# Substitutions in a minibinder against a lipoyl-binding domain protein

Target, a lipoyl-binding domain-containing protein from Carnobacteriaceae: MTIRYSDNGLWVQKAGNEYTLGLSIKGQDDLGEVMFVDLTDTAATIEKNETLIGVEAAKAVTELTAPFAGKLVRKNEGLSENPEALNSTNYSENWIAVLSNVDETEFNALSEKEPQIG

Starting binder, 72 residues: SEEEEVEELARRFLEAARRGEIPDLVVVRVMRQLRRLERLRAAGEDEAEYYRELRNFKARLEFYLREAEAAQ

Folding the sequences together gives this model.
Amino acid sequence: MTIRYSDNGLWVQKAGNEYTLGLSIKGQDDLGEVMFVDLTDTAATIEKNETLIGVEAAKAVTELTAPFAGKLVRKNEGLSENPEALNSTNYSENWIAVLSNVDETEFNALSEKEPQIG
Amino acid sequence: SEEEEVEELARRFLEAARRGEIPDLVVVRVMRQLRRLERLRAAGEDEAEYYRELRNFKARLEFYLREAEAAQ
């Protein structure tokens, strides 16, 4: 089981053929406290750079985008009711989406080291 | 009623948006949320989901109205 990090502040965990994406500590630092999210309906197929979730946080109003294409397996639907889960450092709480049919080369290109804060 | 309060907040929000006092991305998201609320009400299938969404919408409107007023 391997975890890597995107430049836009996501952690990515590979488990078999499934890739779970969530908000990394670097992403949390960049955004500040998340107050509102927009977890829009997405197509069954997600393109690279397609919006996964909209975020309204203390430091930014932005969108978090997919670092690679894949098939949407499931979303963390609870984020709509409980956006503060994205402020948790527990990966079981701050996850956003699970993708399959991911090009492993794209995953392997991501950083193995969580980016430094500051 | 809470729905009447939300309608008043929405009117004030739209006025602030027209004055350029709300980030454009927030306006887009708020309008999408309003359309979702309208669909939930029309469907009438999950009253709990409707009121959860309504409370979230109200809080969002209040937050951005306070932010806009503070910047005056």

The site lay mostly on the target's strands, at M35–D38, G54–A57 and V61–E63, with T40 and A58 in loops and S80 and E81 in a helix. It mixed hydrophobic side chains with acidic ones, and the binder faced it with helices 2 and 3. All structures and binding effects here were computed, not measured. Each mutant was built on and compared with the best design so far, called the parent.

## R29->M + E49->Q + N56->R + F63->Y

Binder R29, in helix 2, lay against target D38 and G54, hydrogen-bonded to the backbone of V55 and T62, and formed a salt bridge with E56. In helix 3, E49 had no steady contact, N56 grazed target F36 and S80, and F63 rested on target M35 and F36.

Predicted binding was far weaker, and the mutant had no reliable pose. Methionine cannot reproduce arginine's polar bonds, a plausible cost, though the four substitutions were not separated.

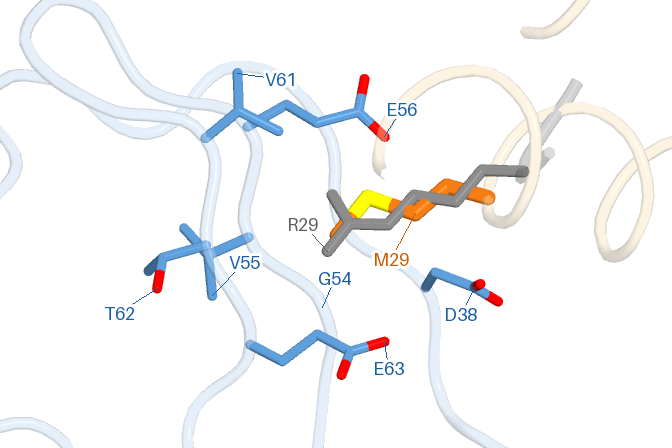
R29->M, with the old side chain in gray, the new one in orange, and target residues including D38, V55, E56 and T62 in blue. Each close-up shows one of several predicted models, with close polar atoms joined by dashes; only those that persist from model to model count as bonds in the text.

## R60->M + Y64->L

Both of these helix 3 residues leaned on target F36 and engaged target E56, R60 through a salt bridge and Y64 through a hydrogen bond.

The mutant came out far behind in the prediction and could not be placed with confidence. Its new side chains were greasy but offered E56 no polar partner, which may have left that carboxylate poorly satisfied.

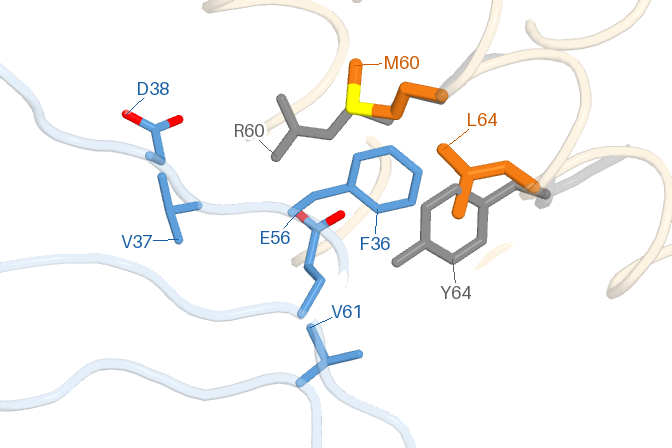
R60->M + Y64->L laid onto the parent's pose, near target F36, V37 and E56.

## E7->D + L14->A + R29->M + N56->R

Binder E7 and L14, in helix 1, made no lasting contact with the target. R29 held its polar network around target E56, while binder N56 only brushed target F36 and S80.

This mutant ranked worse, again without a dependable pose. It shared R29->M + N56->R with the first mutant, casting suspicion on those substitutions, although shortening L14 could also have loosened the binder's fold.

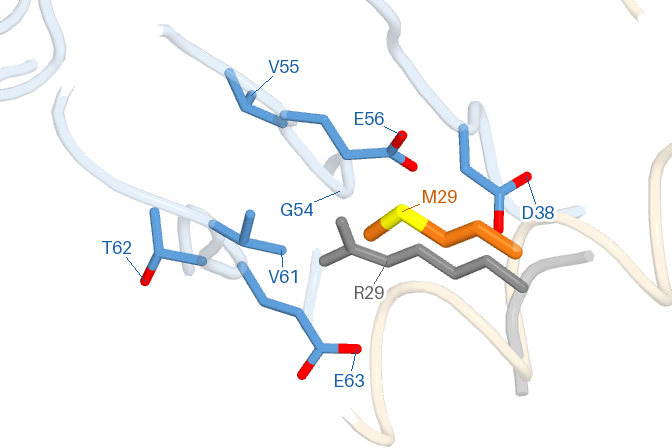
R29->M beside target D38, G54, V55, E56 and T62.

## L25->A + R29->K + R32->K + Y64->E

In helix 2, L25 covered target V61 and T62, R29 bonded to target E56 and nearby backbone, and R32 paired with target D38 while touching T40. Binder Y64 contacted target F36 and E56.

The mutant was expected to be a much weaker binder, and its placement was uncertain. The lysines preserved charge but not arginine's hydrogen-bonding geometry. Alanine offered less hydrophobic surface, and glutamate could have repelled target E56, so several causes were possible.

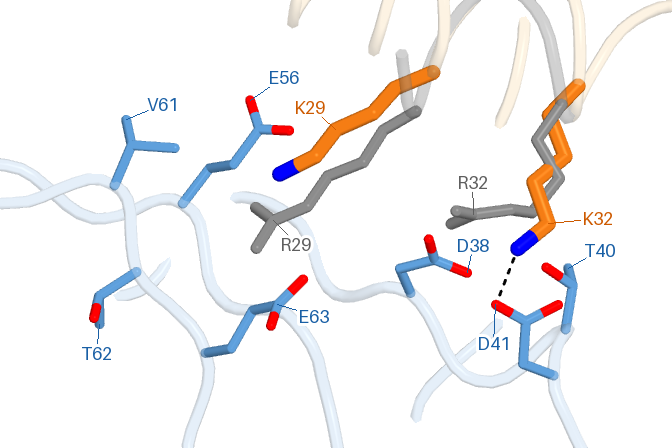
R29->K + R32->K near target D38, T40 and E56.

## R32->P + R52->Y

Each of these binder arginines formed a salt bridge, R32 with target D38 and R52, from helix 3, with target E81.

Predicted binding fell sharply, with no trustworthy pose. Neither replacement was charged, and proline, lacking a backbone NH, may also have distorted helix 2.

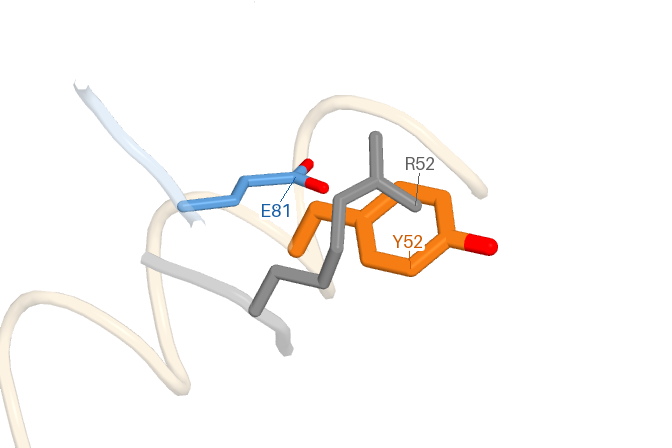
R52->Y beside target E81.

## N56->S

Binder N56 sat just within reach of target F36 and S80.

The mutant ranked about level with the parent, which was kept. Serine only grazed S80, suggesting that neither small polar side chain contributed much here.

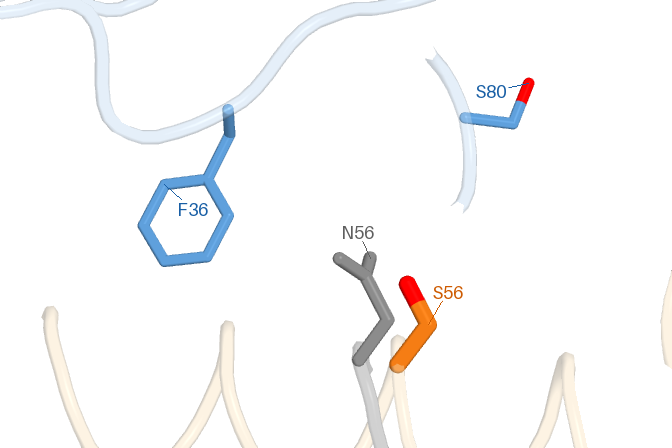
N56->S near target F36 and S80.

## L25->I + R29->Q + R32->F + F63->L

Binder L25 rested on target V61 and T62, and R29 and R32 paired with target E56 and D38, respectively. Binder F63 lay over target M35 and F36.

The prediction put this mutant far behind and gave it no settled pose. It removed two positive charges facing acidic residues and reshaped two hydrophobic side chains, and the cost could not be assigned to any one change.

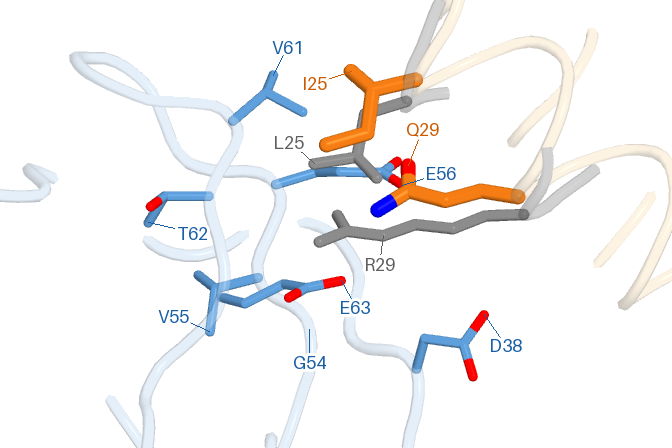
R29->Q + L25->I laid onto the parent's pose, near target D38, E56, V61 and T62.

## N56->I

The parent still had asparagine at this helix 3 position, in marginal contact with target F36 and S80.

Predicted binding was stronger, and the mutant became the parent. Isoleucine packed against target S80 and E81. Its branched nonpolar side chain probably filled space along the target's helix that asparagine and serine had left open.

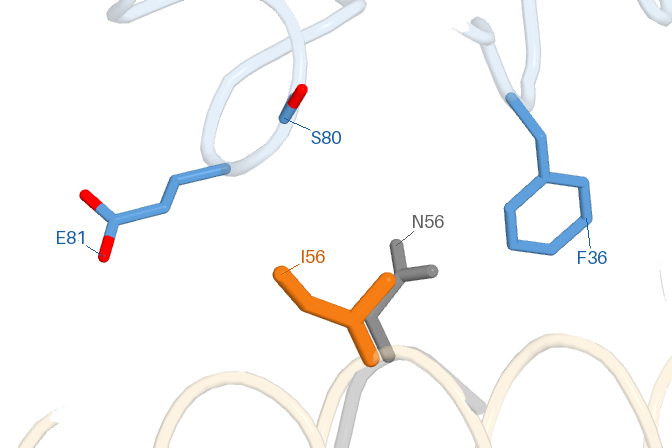
N56->I among target F36, S80 and E81.

## V26->A

Binder V26, in helix 2, nestled against target E56 and V61.

The mutant ranked far worse and yielded no convincing pose. With R29 and the rest of the parent unchanged, valine's two methyl groups apparently supplied packing that this arrangement needed.

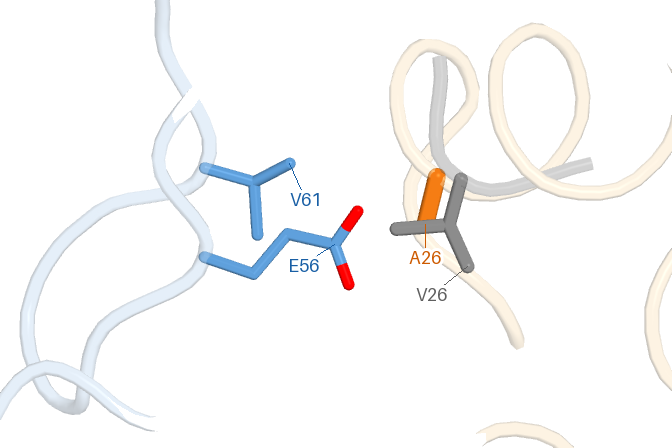
V26->A next to target E56 and V61.

## F63->Y

The ring of binder F63 sat on target M35 and F36.

Predicted binding was essentially unchanged, and the parent stayed. Tyrosine covered the same residues, so the ring seemed to do the work and the hydroxyl to matter little.

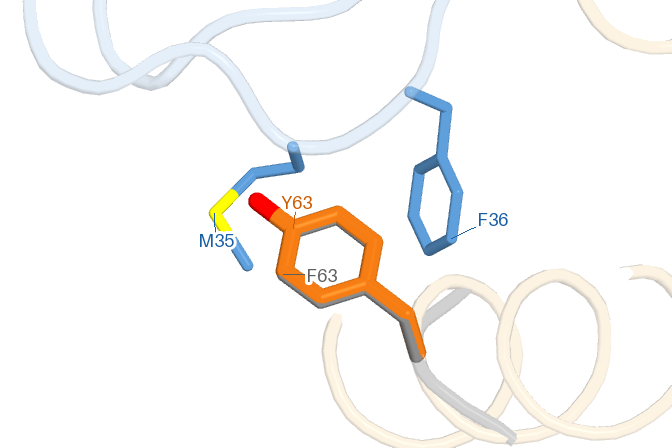
F63->Y against target M35 and F36.

## D24->E + V26->A + R29->F + F63->Y

Binder D24, in helix 2, had no steady contact, V26 touched target E56 and V61, and F63 touched target M35 and F36. In this parent, R29 formed salt bridges with both target D38 and E56 and kept its hydrogen bonds to the backbone of V55 and T62.

The mutant came out far ahead in the prediction, and all four substitutions were carried forward. F29 spread across target D38, G54, E56, V61 and E63. Binder A26 barely reached target V61, E24 stayed out of contact, and Y63 kept the old ring's partners. Elsewhere, binder P23 gained packing on target V61, L25 on E63 and R32 on D38, while Y64 lost its packing on F36.

Alone, V26->A had been strongly unfavorable and F63->Y neutral. A reasonable inference was that the flat F29 ring replaced a polar network with broad packing, perhaps helped by the room alanine left one turn away. R29->F was never tested by itself, so the gain belonged to the combination.

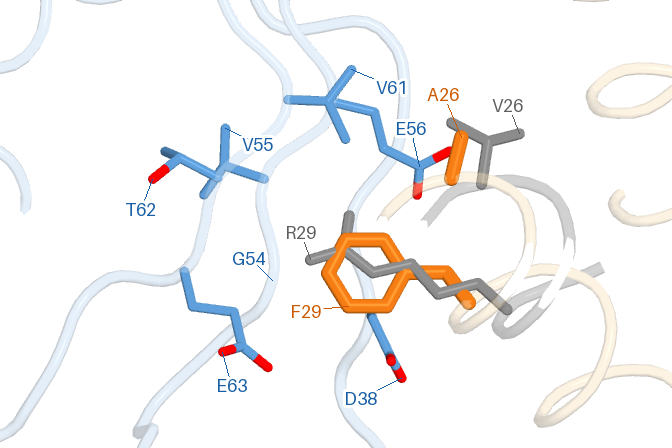
R29->F + V26->A facing target D38, G54, E56, V61 and E63.

## R36->F + R60->H

Binder R36, in helix 2, made no consistent contact. R60 lay on target F36, hydrogen-bonded to the backbone of V37 and formed a salt bridge with E56.

The mutant was expected to bind much more weakly. The new phenylalanine reached target T40, and H60 touched target F36 and hydrogen-bonded to E56, but the salt bridge and backbone bond were gone. Binder P23, R32 and A59 also lost packing on target V61, D38 and F36, respectively. Histidine, shorter and mostly neutral, probably could not stand in for arginine, although R36->F may have contributed.

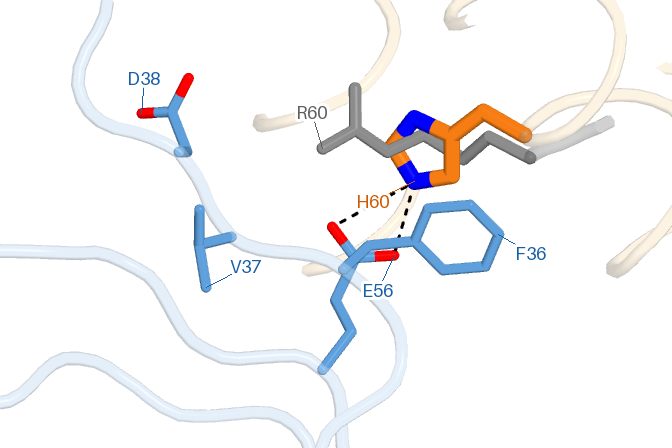
R60->H near target F36, V37, D38 and E56.

## E49->A + E67->L

Neither of these helix 3 glutamates touched the target in a sustained way.

The mutant ranked better and became the parent. A49 and L67 made no steady contacts either, so contacts did not explain the gain. Less negative charge near an acidic target, or a more stable helix, might have helped.

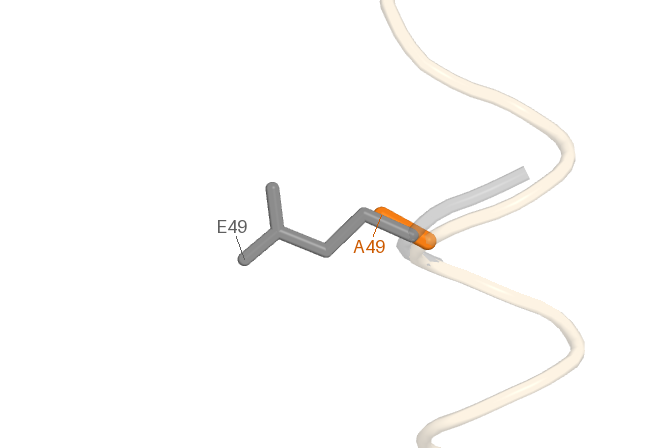
E49->A, with no target residue close enough to be drawn.

## A26->W + R52->K

Binder A26 was only lightly in touch with target V61, while R52 lay along target E81 and formed a salt bridge with it.

Predicted binding was far weaker, and no pose was well supported. Tryptophan may have been too bulky beside binder F29, and lysine may have held target E81 less well than arginine. The two effects were not separated.

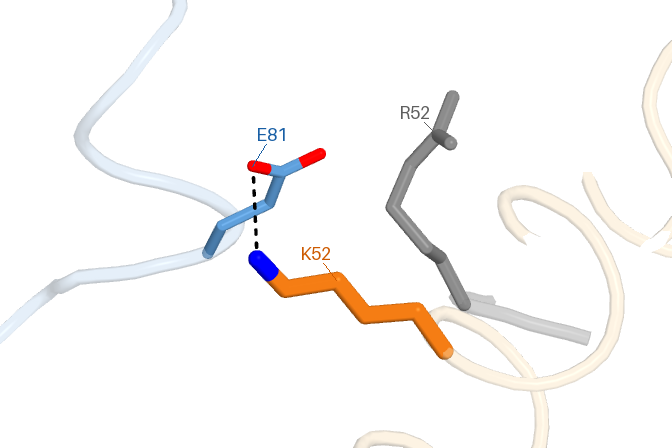
R52->K beside target E81.

## R35->A + A42->R

Binder R35 and A42 both sat in helix 2 without steady target contacts.

The prediction showed no real difference, and the parent was retained. Neither new residue engaged the target, and the net charge was the same, consistent with the neutral result.

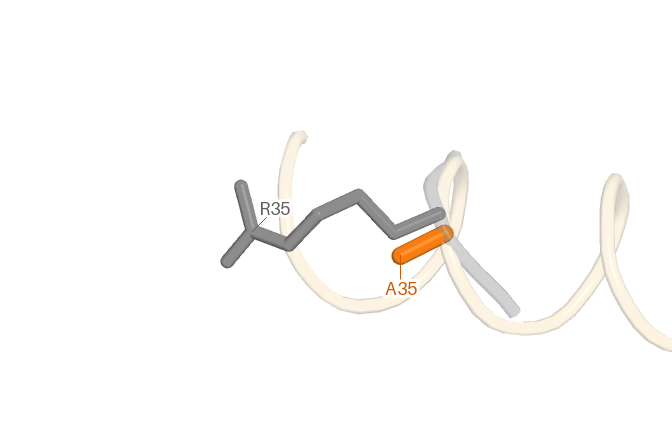
R35->A, with no target residue near enough to be drawn.

## F29->Y + R32->F + I56->A + R60->E

Binder F29 covered the patch around target G54 and V61, and R32 paired with target D38. I56 leaned on target E81, and R60 engaged target F36, V37 and E56.

This mutant ranked far worse and lacked a credible pose. It removed both arginines' positive charges, put an acid opposite target E56 and trimmed away isoleucine's bulk. Among so many likely costs, the effect of tyrosine at position 29 could not be judged.

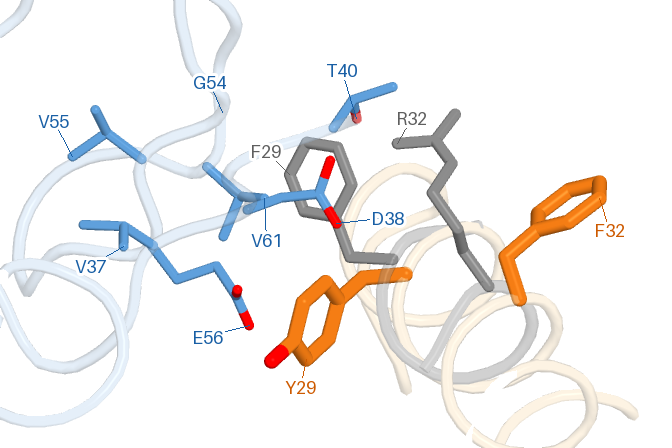
F29->Y + R32->F laid onto the parent's pose, near target D38, T40, G54 and V61.

## The resulting design

The best design carried D24->E + V26->A + R29->F + E49->A + N56->I + F63->Y + E67->L. Its predicted binding was far stronger than that of the starting binder, and its interface was modelled with confidence.

Final sequence: SEEEEVEELARRFLEAARRGEIPELAVVFVMRQLRRLERLRAAGEDEAAYYRELRIFKARLEYYLRLAEAAQ

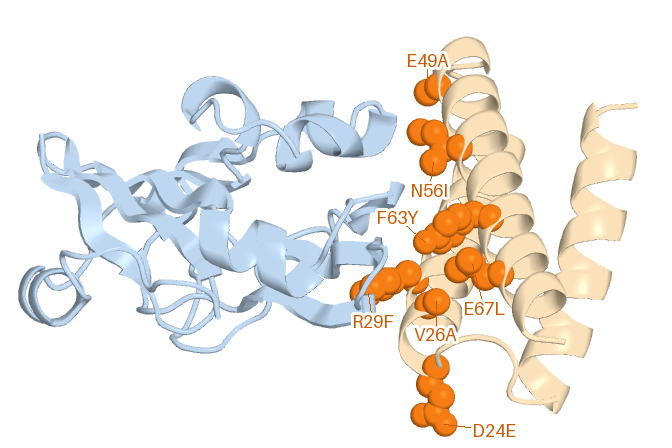
The final complex, with the target in pale blue, the binder in pale orange and side chains that differ from the start as orange spheres.

## What this target wants from a binder

The predictions favored broad nonpolar packing on the target's strands, flanked by polar partners for its acids. Binder F29, accompanied by a small A26, covered the surface from target D38 to E63, while P23 and L25 rested on target V61. On helix 3, isoleucine suited position 56 against target E81, and either phenylalanine or tyrosine served at position 63 over target M35 and F36, with A59 also touching F36.

The favored designs kept arginines at binder positions 32, 52 and 60, opposite target D38, E81 and E56, respectively, with Y64 hydrogen-bonding to E56. Every mutant that replaced one of these ranked far worse, though always alongside other substitutions. Removing the noncontacting glutamates at binder positions 49 and 67 together was also favored.

The predictions argued against shrinking V26 on its own while R29 remained. Less directly, they discouraged tryptophan at binder position 26, methionine, lysine or glutamine at 29, proline within helix 2, and acids facing target E56.